# A minibinder against a Xanthomonadaceae helix-turn-helix protein

The starting design was an 86-residue minibinder that rested mainly through its helices 3 and 5 on the target, a helix-turn-helix protein from Xanthomonadaceae. All structures and effects on binding here were computed, not measured.

Target sequence: MANSHEPKRLNPQELSELHALPDDAVVTSIEAAAFLRLTPRTLAWTRSQRPESHPPHLVVGSRTIRYRMGDLRAHMKRRGADMEG

Starting design: LPNLSESLKQIIKEILEDLVYEREPKVEDLELSEEVQDEFVNMSMEVMSQYLSKKEIEELGAEIIPKLLDEFFDYIVERVKKRLAQ

Predicted structure:
């Protein structure tokens, strides 16, 4: 159990389950960061400081941030397309 | 990598360690709590602004700042976990 220095990633099975979620599924920022291959800190910084580069998100209640899987998938496609140049 | 000196990073890390510990987070929340992650980012930017000008922070930008935040968090999470566990 000595893997605490890189706790930002879901294990392969958790990632597989995340990728299998339907587009209407709603996930946390931790799960969204893992799906996008970002750290939670990068996602949070980007949401605040570079909103144009951040995927659409939901605010539930007053402060809870959630993401729809379909929006994350669309965001990944745009990121991949931008890199194909 | 053009970023902060190691001595300045160490100063910032020590400040952040104390600030995070003072929040009394649950150990399991340090790496998985959205609230801890968001608060850590805000706290880190505030502490950095005490040592860097606005222009210097802007020059670091999206290429450097997220990497600094990750470096600070990785250093701090292990030390705060120890202090919380005693």
């Amino acid at each position: 159990m000595a893997n605490s220095h890189e706790p930002k990633r879901l294990n392969p099975q958790e990632l597989s389950e995340l990728h299998a979620l339907p587009d209407d599924a709603v996930v946390t920022s931790i799960e969204a960061a893992a799906f996008l291959r970002l750290t939670p800190r990068t996602l949070a910084w980007t949401r605040s400081q570079r909103p144009e580069s951040h995927p659409p998100h939901l605010v539930v209640g007053s402060r809870t941030i959630r993401y729809r899987m379909g929006d994350l998938r669309a965001h990944m496609k745009r990121r991949g397309a931008d890199m194909e140049g | 990598l053009p970023n902060l000196s190691e001595s300045l990073k160490q100063i910032i890390k020590e400040i952040l360690e104390d600030l995070v510990y003072e929040r009394e987070p649950k150990v399991e929340d340090l790496e998985l709590s959205e609230e801890v992650q968001d608060e850590f980012v805000n706290m880190s930017m505030e502490v950095m602004s005490q040592y860097l000008s606005k222009k210097e922070i802007e020059e670091l930008g999206a290429e450097i700042i997220p990497k600094l935040l990750d470096e600070f968090f990785d250093y701090i999470v292990e030390r705060v976990k120890k202090r919380l566990a005693q």

Binder residues Val41, Met45, Ala62, Ile65, Pro66 and Leu69 gathered around target Trp45. Target Arg41 lay against binder Phe40, Val41 and Phe73, with a hydrogen bond to binder Gln37 and a salt bridge to binder Asp70. Further salt bridges joined binder Glu34 to target Arg66 and binder Asp38 to target Arg47. In helix 2, binder Glu31 leaned on target Pro7.

Each candidate was made by swapping residues in the template, the best binder so far.

## The charged contacts of helices 3 and 5

Summary for phenylalanine 40 to aspartate, aspartate 70 to threonine and phenylalanine 73 to valine: a large predicted setback. The candidate had no reliable placement. All three original residues had touched target Arg41, so it probably suffered from removing aromatic packing and a salt bridge there together.

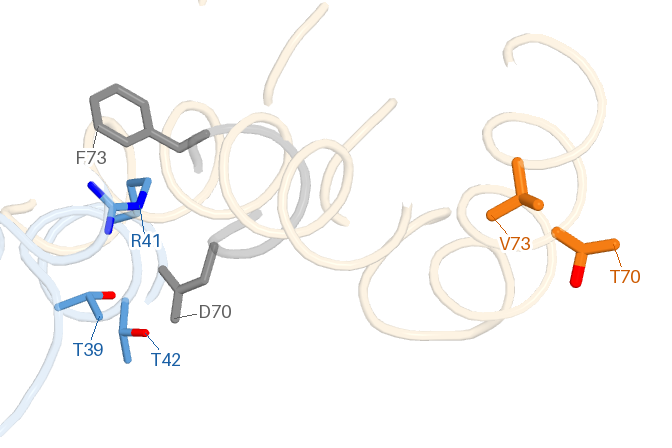
Aspartate 70 to threonine and phenylalanine 73 to valine (old side chains gray, new orange), with target Thr39, Arg41 and Thr42 (blue). In every panel, a dashed line is a polar contact in that particular model; a bond that most other predictions lack is treated as absent in the text.

For aspartate 38 to glutamate, the predicted call was enhanced binding, and this candidate became the template. The salt bridge to target Arg47 remained, while binder Glu31 lost its packing against target Pro7. The longer acid may have reached the arginine more comfortably.

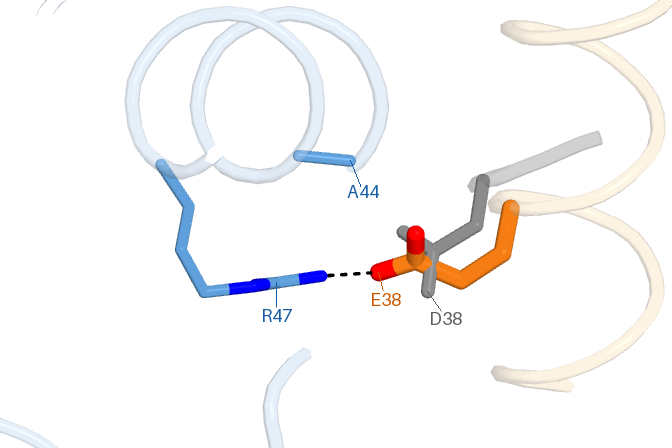
Aspartate 38 to glutamate, with target Ala44 and Arg47.

Of the template and the glutamate 38 to arginine candidate, the better predicted binder was the template, by far. No dependable complex emerged. A positive side chain in place of the acid would be expected to repel target Arg47.

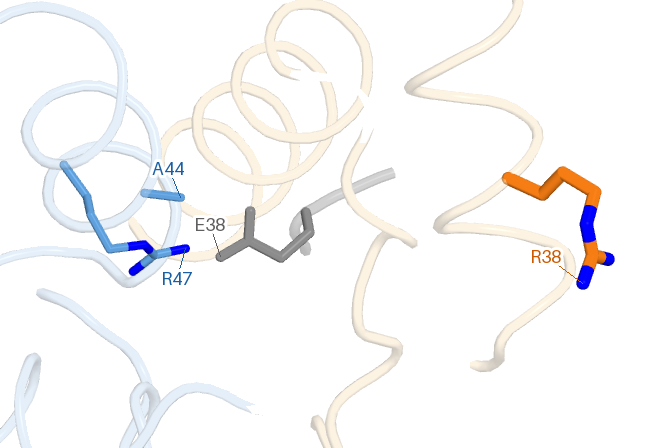
Glutamate 38 to arginine, with target Ala44 and Arg47.

Glutamate 38 to tyrosine, proline 66 to glutamine and phenylalanine 73 to tyrosine amounted to a large predicted setback. The binder's position became uncertain. The swaps removed the charge facing target Arg47 and altered residues lying against target Thr42, Trp45 and Arg41, so the blame could not be divided.

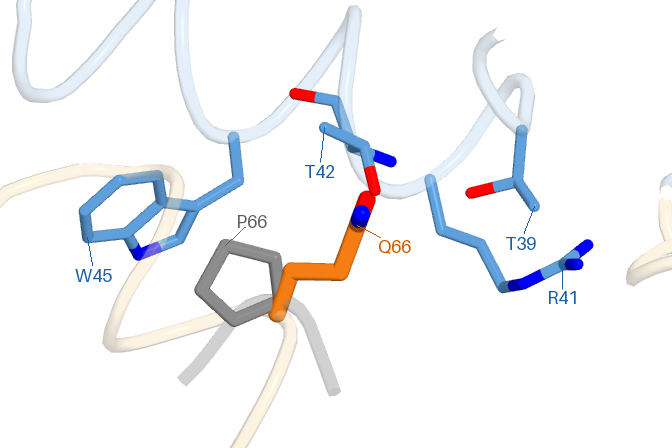
Proline 66 to glutamine, with target Thr42 and Trp45.

A candidate with glutamate 34 to tyrosine, valine 41 to threonine and aspartate 70 to leucine was predicted to bind much more weakly. It found no convincing fit. Binder Glu34 had hydrogen-bonded to target Ser29 and paired with target Arg66, while binder Asp70 had done likewise with target Thr39 and Arg41. Losing both acids was plausibly costly, as was adding a hydroxyl beside target Trp45.

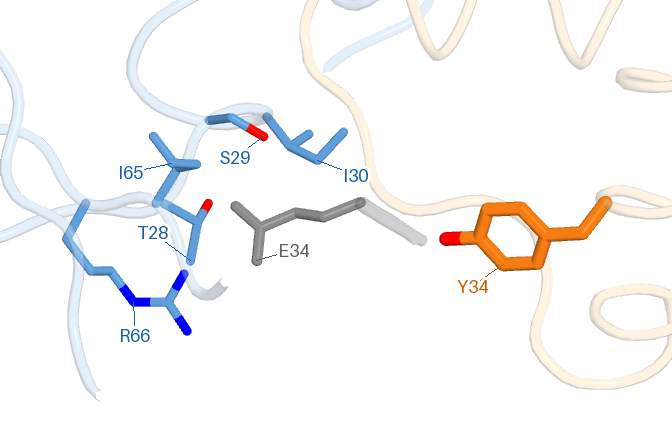
Glutamate 34 to tyrosine, with target Thr28, Ser29, Ile30 and Arg66.

## Binder position 37 and its surroundings

Between the template and the glutamine 37 to histidine candidate, the prediction favored the template. Histidine kept the contact with target Pro40 and the hydrogen bond to target Arg41, and also packed against that arginine. Binder Glu31 lost a contact with target Lys8, but the local contacts did not explain the decline.

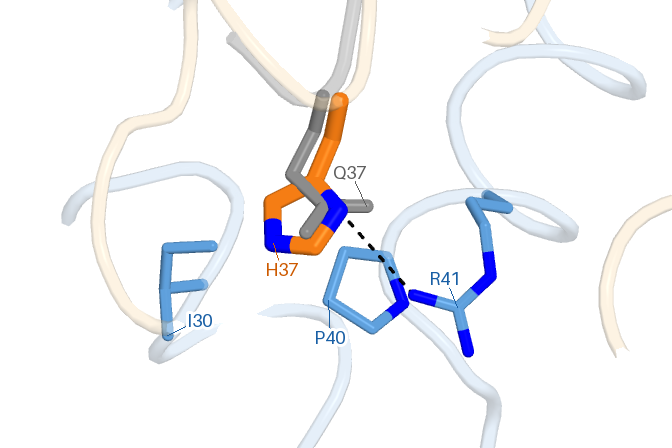
Glutamine 37 to histidine, with target Ile30, Pro40 and Arg41.

Summary for leucine 32 to asparagine with glutamine 37 to histidine: a large computed setback. The complex could not be modelled reliably. Binder Leu32 had only grazed target Ile30, yet the pair fared worse than histidine alone, suggesting that the leucine mattered in this template.

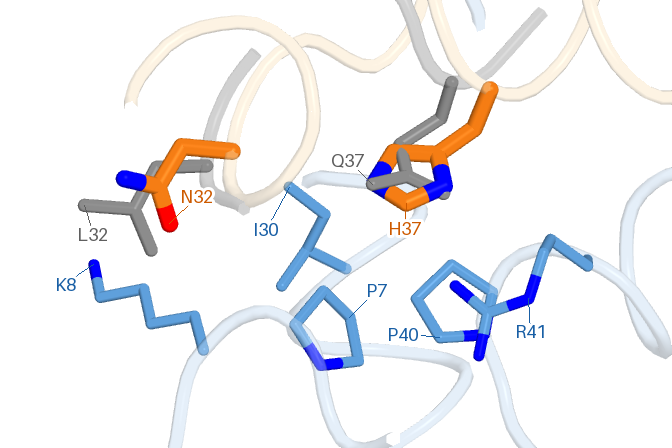
Glutamine 37 to histidine and leucine 32 to asparagine, with target Pro7, Lys8, Ile30, Pro40 and Arg41.

For glutamate 38 to tyrosine with lysine 67 to alanine, the predicted call was sharply reduced binding. No clear docking position remained. Binder Lys67 had made no lasting target contact, which left removal of the salt bridge to target Arg47 as the likelier cause.

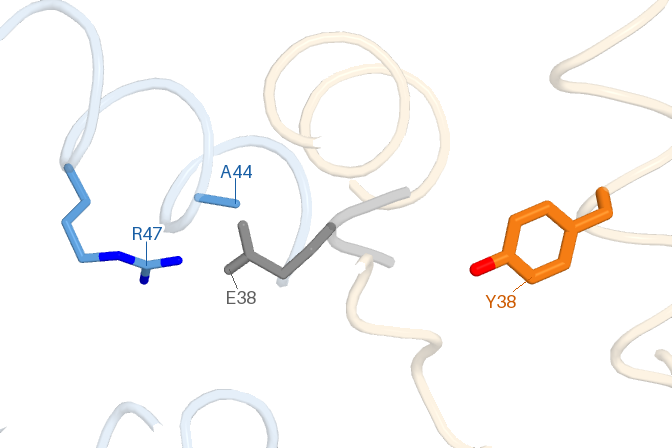
Glutamate 38 to tyrosine, with target Ala44 and Arg47.

Of the template and a candidate carrying isoleucine 11 to lysine, aspartate 29 to asparagine and glutamine 37 to histidine, the better predicted binder was the candidate. It became the template. Binder His37 met target Pro40 and Arg41 just as it had when tried alone, and binder positions 11 and 29 made no steady contact before or after. Those swaps apparently changed the histidine's context in a way the contacts did not reveal.

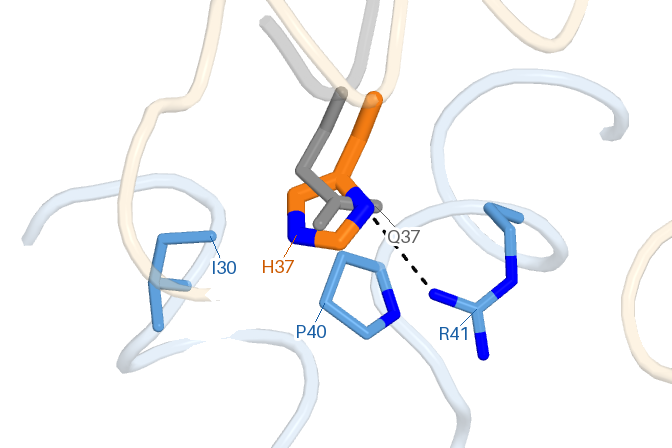
Glutamine 37 to histidine, with target Ile30, Pro40 and Arg41.

Histidine 37 to phenylalanine was a large predicted setback. The binder no longer had a trustworthy placement. Phenylalanine offered a ring but could not hydrogen-bond to target Arg41, suggesting that this position needed a polar group.

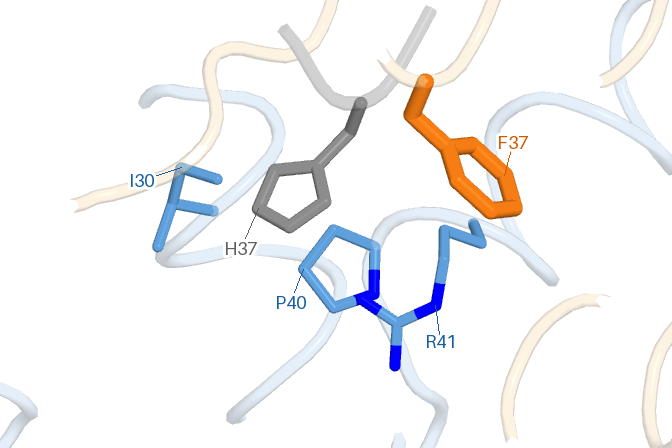
Histidine 37 to phenylalanine, with target Ile30, Pro40 and Arg41.

Next came lysine 11 to leucine with histidine 37 to glutamine, predicted to reduce binding greatly. The arrangement of the complex was uncertain. Glutamine had hydrogen-bonded to target Arg41 in earlier templates, so the hydrophobic residue at binder position 11 may have contributed, although neither swap was tested alone here.

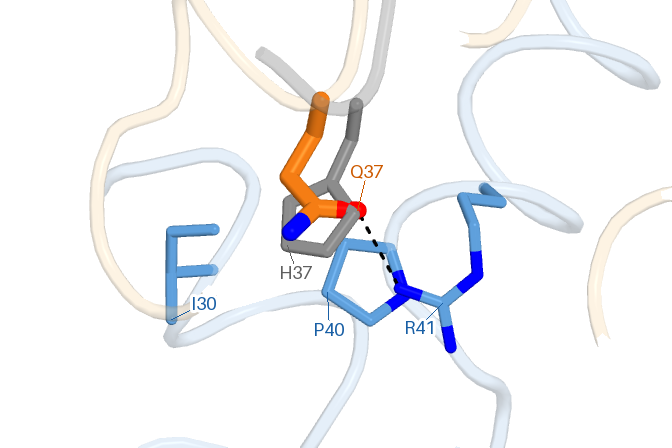
Histidine 37 to glutamine, with target Ile30, Pro40 and Arg41.

## Helix 2 and the patch around target Trp45

Against a candidate with leucine 32 to aspartate, isoleucine 65 to valine and aspartate 70 to serine, the template was much the better predicted binder. The candidate did not settle convincingly. Binder Leu32 had by then rested on target Pro7 and Lys8, binder Ile65 on target Trp45, and binder Asp70 had linked target Thr39 and Arg41. Disturbing any of these could have mattered.

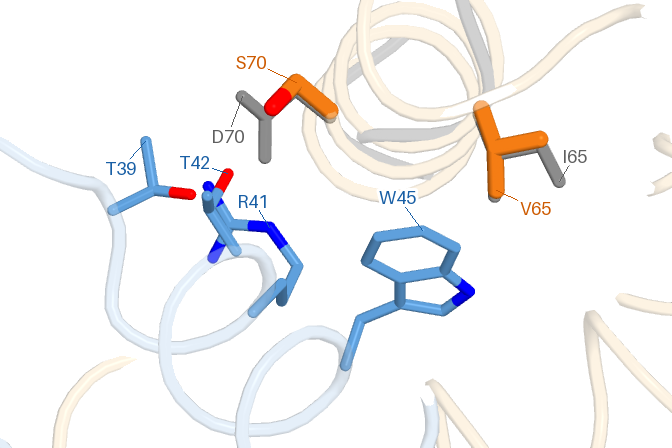
Aspartate 70 to serine and isoleucine 65 to valine, with target Thr39, Arg41, Thr42 and Trp45.

Summary for glutamate 31 to histidine: a large predicted setback. No reliable complex was found. The glutamate had merely brushed target Glu6, Pro7 and Ile30, contacts too light to explain the drop.

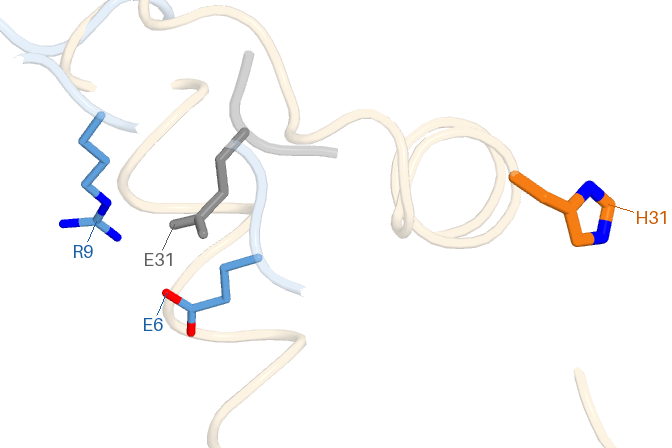
Glutamate 31 to histidine, with target Glu6 and Arg9.

For leucine 19 to lysine with leucine 32 to asparagine, the computed call was enhanced binding, and both swaps entered the template. Binder position 32 gave up its packing against target Pro7 and Lys8 for a faint touch on target Ile30, while binder position 19 stayed out of steady contact. The contacts did not explain the gain, and the asparagine had been unfavorable in an earlier background.

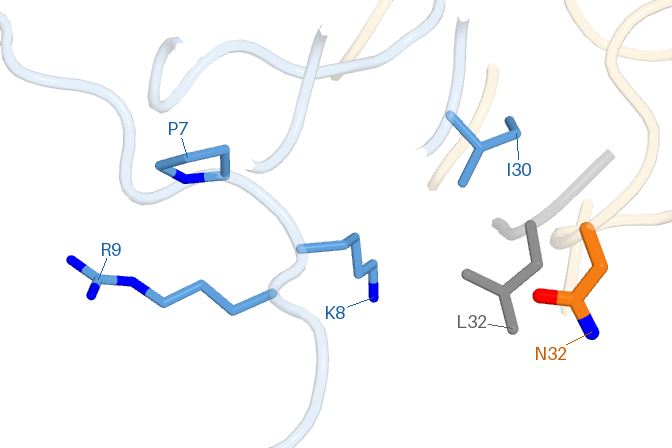
Leucine 32 to asparagine, with target Pro7, Lys8, Arg9 and Ile30.

Between the template and a candidate with glutamate 38 to aspartate, methionine 45 to valine and lysine 67 to glutamate, the prediction strongly favored the template. The candidate lacked a dependable fit. Aspartate had reached target Arg47 in the starting design, so it was probably not the whole cause. Valine may have covered target Trp45 less well than methionine, and the charge reversal could also have contributed.

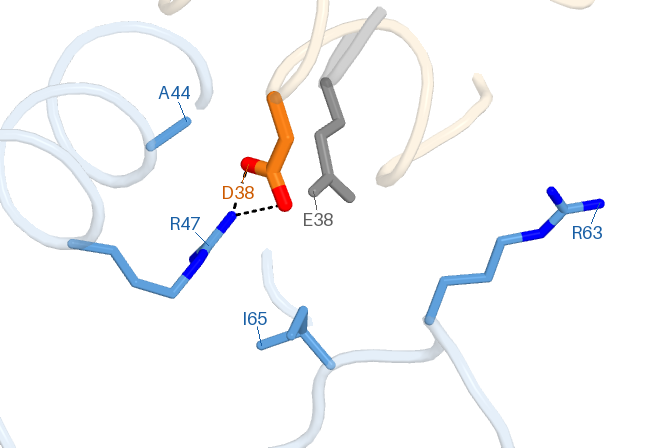
Glutamate 38 to aspartate, with target Ala44, Arg47, Arg63 and Ile65.

Leucine 30 to methionine, glutamate 31 to histidine and aspartate 74 to alanine added up to a predicted improvement, and all were carried forward. Binder His31 lay against target Pro7, whereas the glutamate had only skimmed target Lys8 and Ile30. Binder position 30 made no steady contact either way, and binder position 74 lost a faint touch on target Arg41. Ring packing against proline may have helped, but histidine alone had fared badly in an earlier template, so the credit belonged to the combination.

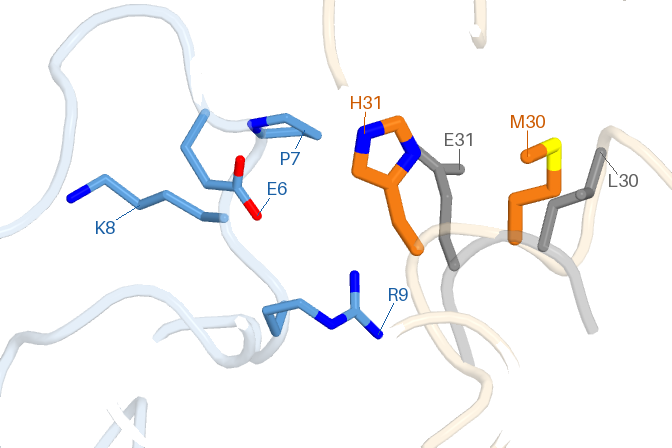
Glutamate 31 to histidine and leucine 30 to methionine, with target Glu6, Pro7, Lys8 and Arg9.

With histidine 31 to phenylalanine, glutamate 38 to lysine and isoleucine 65 to valine, the predicted call was much weaker binding. The binder could not be placed with confidence. Lysine probably repelled target Arg47, although the residues facing target Pro7 and Trp45 had changed too.

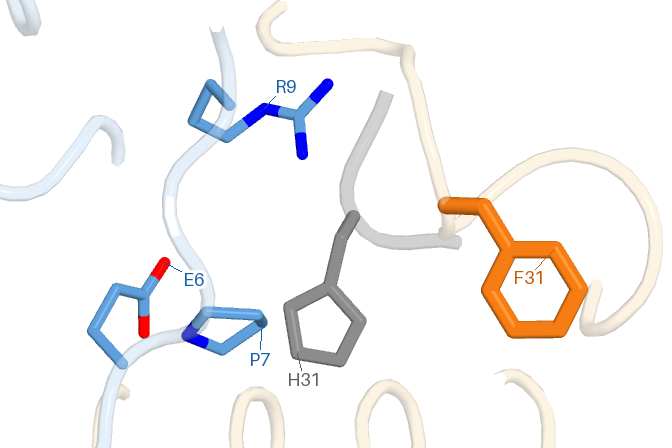
Histidine 31 to phenylalanine, with target Glu6, Pro7 and Arg9.

Of the template and a candidate with glutamate 38 to tyrosine and methionine 45 to glutamate, the better predicted binder was the template, by a wide margin. No well-defined complex emerged. Removing the partner of target Arg47 and putting a charge against the ring of target Trp45 were both plausible causes.

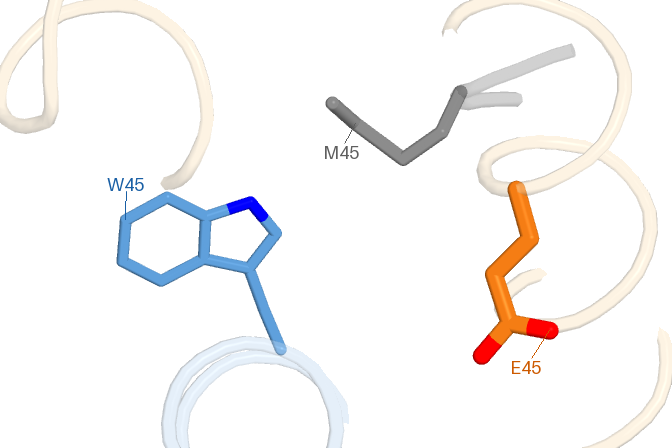
Methionine 45 to glutamate, with target Trp45.

## The whole interface

The best design was the template completed by the swaps at positions 30, 31 and 74. It differed from the start by Lys11, Lys19, Asn29, Met30, His31, Asn32, His37, Glu38 and Ala74. Its interface was modelled confidently, and its predicted binding was far better than the starting design's.

Final design: LPNLSESLKQKIKEILEDKVYEREPKVENMHNSEEVHEEFVNMSMEVMSQYLSKKEIEELGAEIIPKLLDEFFAYIVERVKKRLAQ

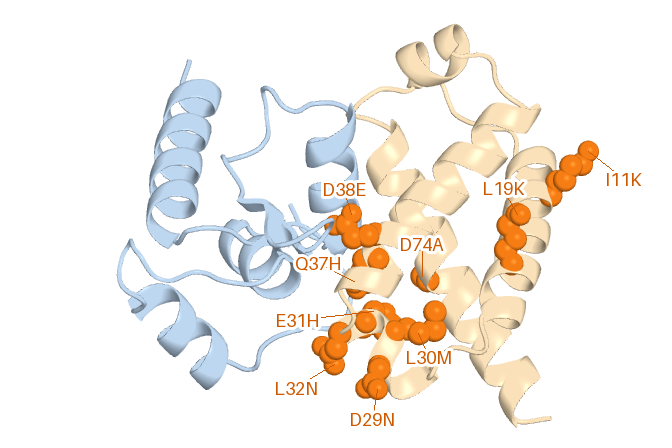
The final complex, with the target pale blue, the binder pale orange and side chains that differ from the start as orange spheres.

The predictions favored acids facing the target's arginines. The clearest case was glutamate at binder position 38, opposite target Arg47, where every candidate with a basic or aromatic residue did far worse. Binder Glu34 and Asp70 also stayed, though they were only replaced alongside other swaps.

With the same caveat, the predictions favored keeping binder Phe40 and Phe73 against target Arg41, and nonpolar binder Val41, Met45, Ile65 and Pro66 around target Trp45, avoiding shorter or more polar substitutes. Binder Ala62 and Leu69 completed that patch but were never varied.

At binder position 37, they favored a side chain able to hydrogen-bond to target Arg41 over a plain aromatic ring. Binder His31, Asn32 and His37 were each favored only in particular combinations, so they are best judged together with the rest of the sequence.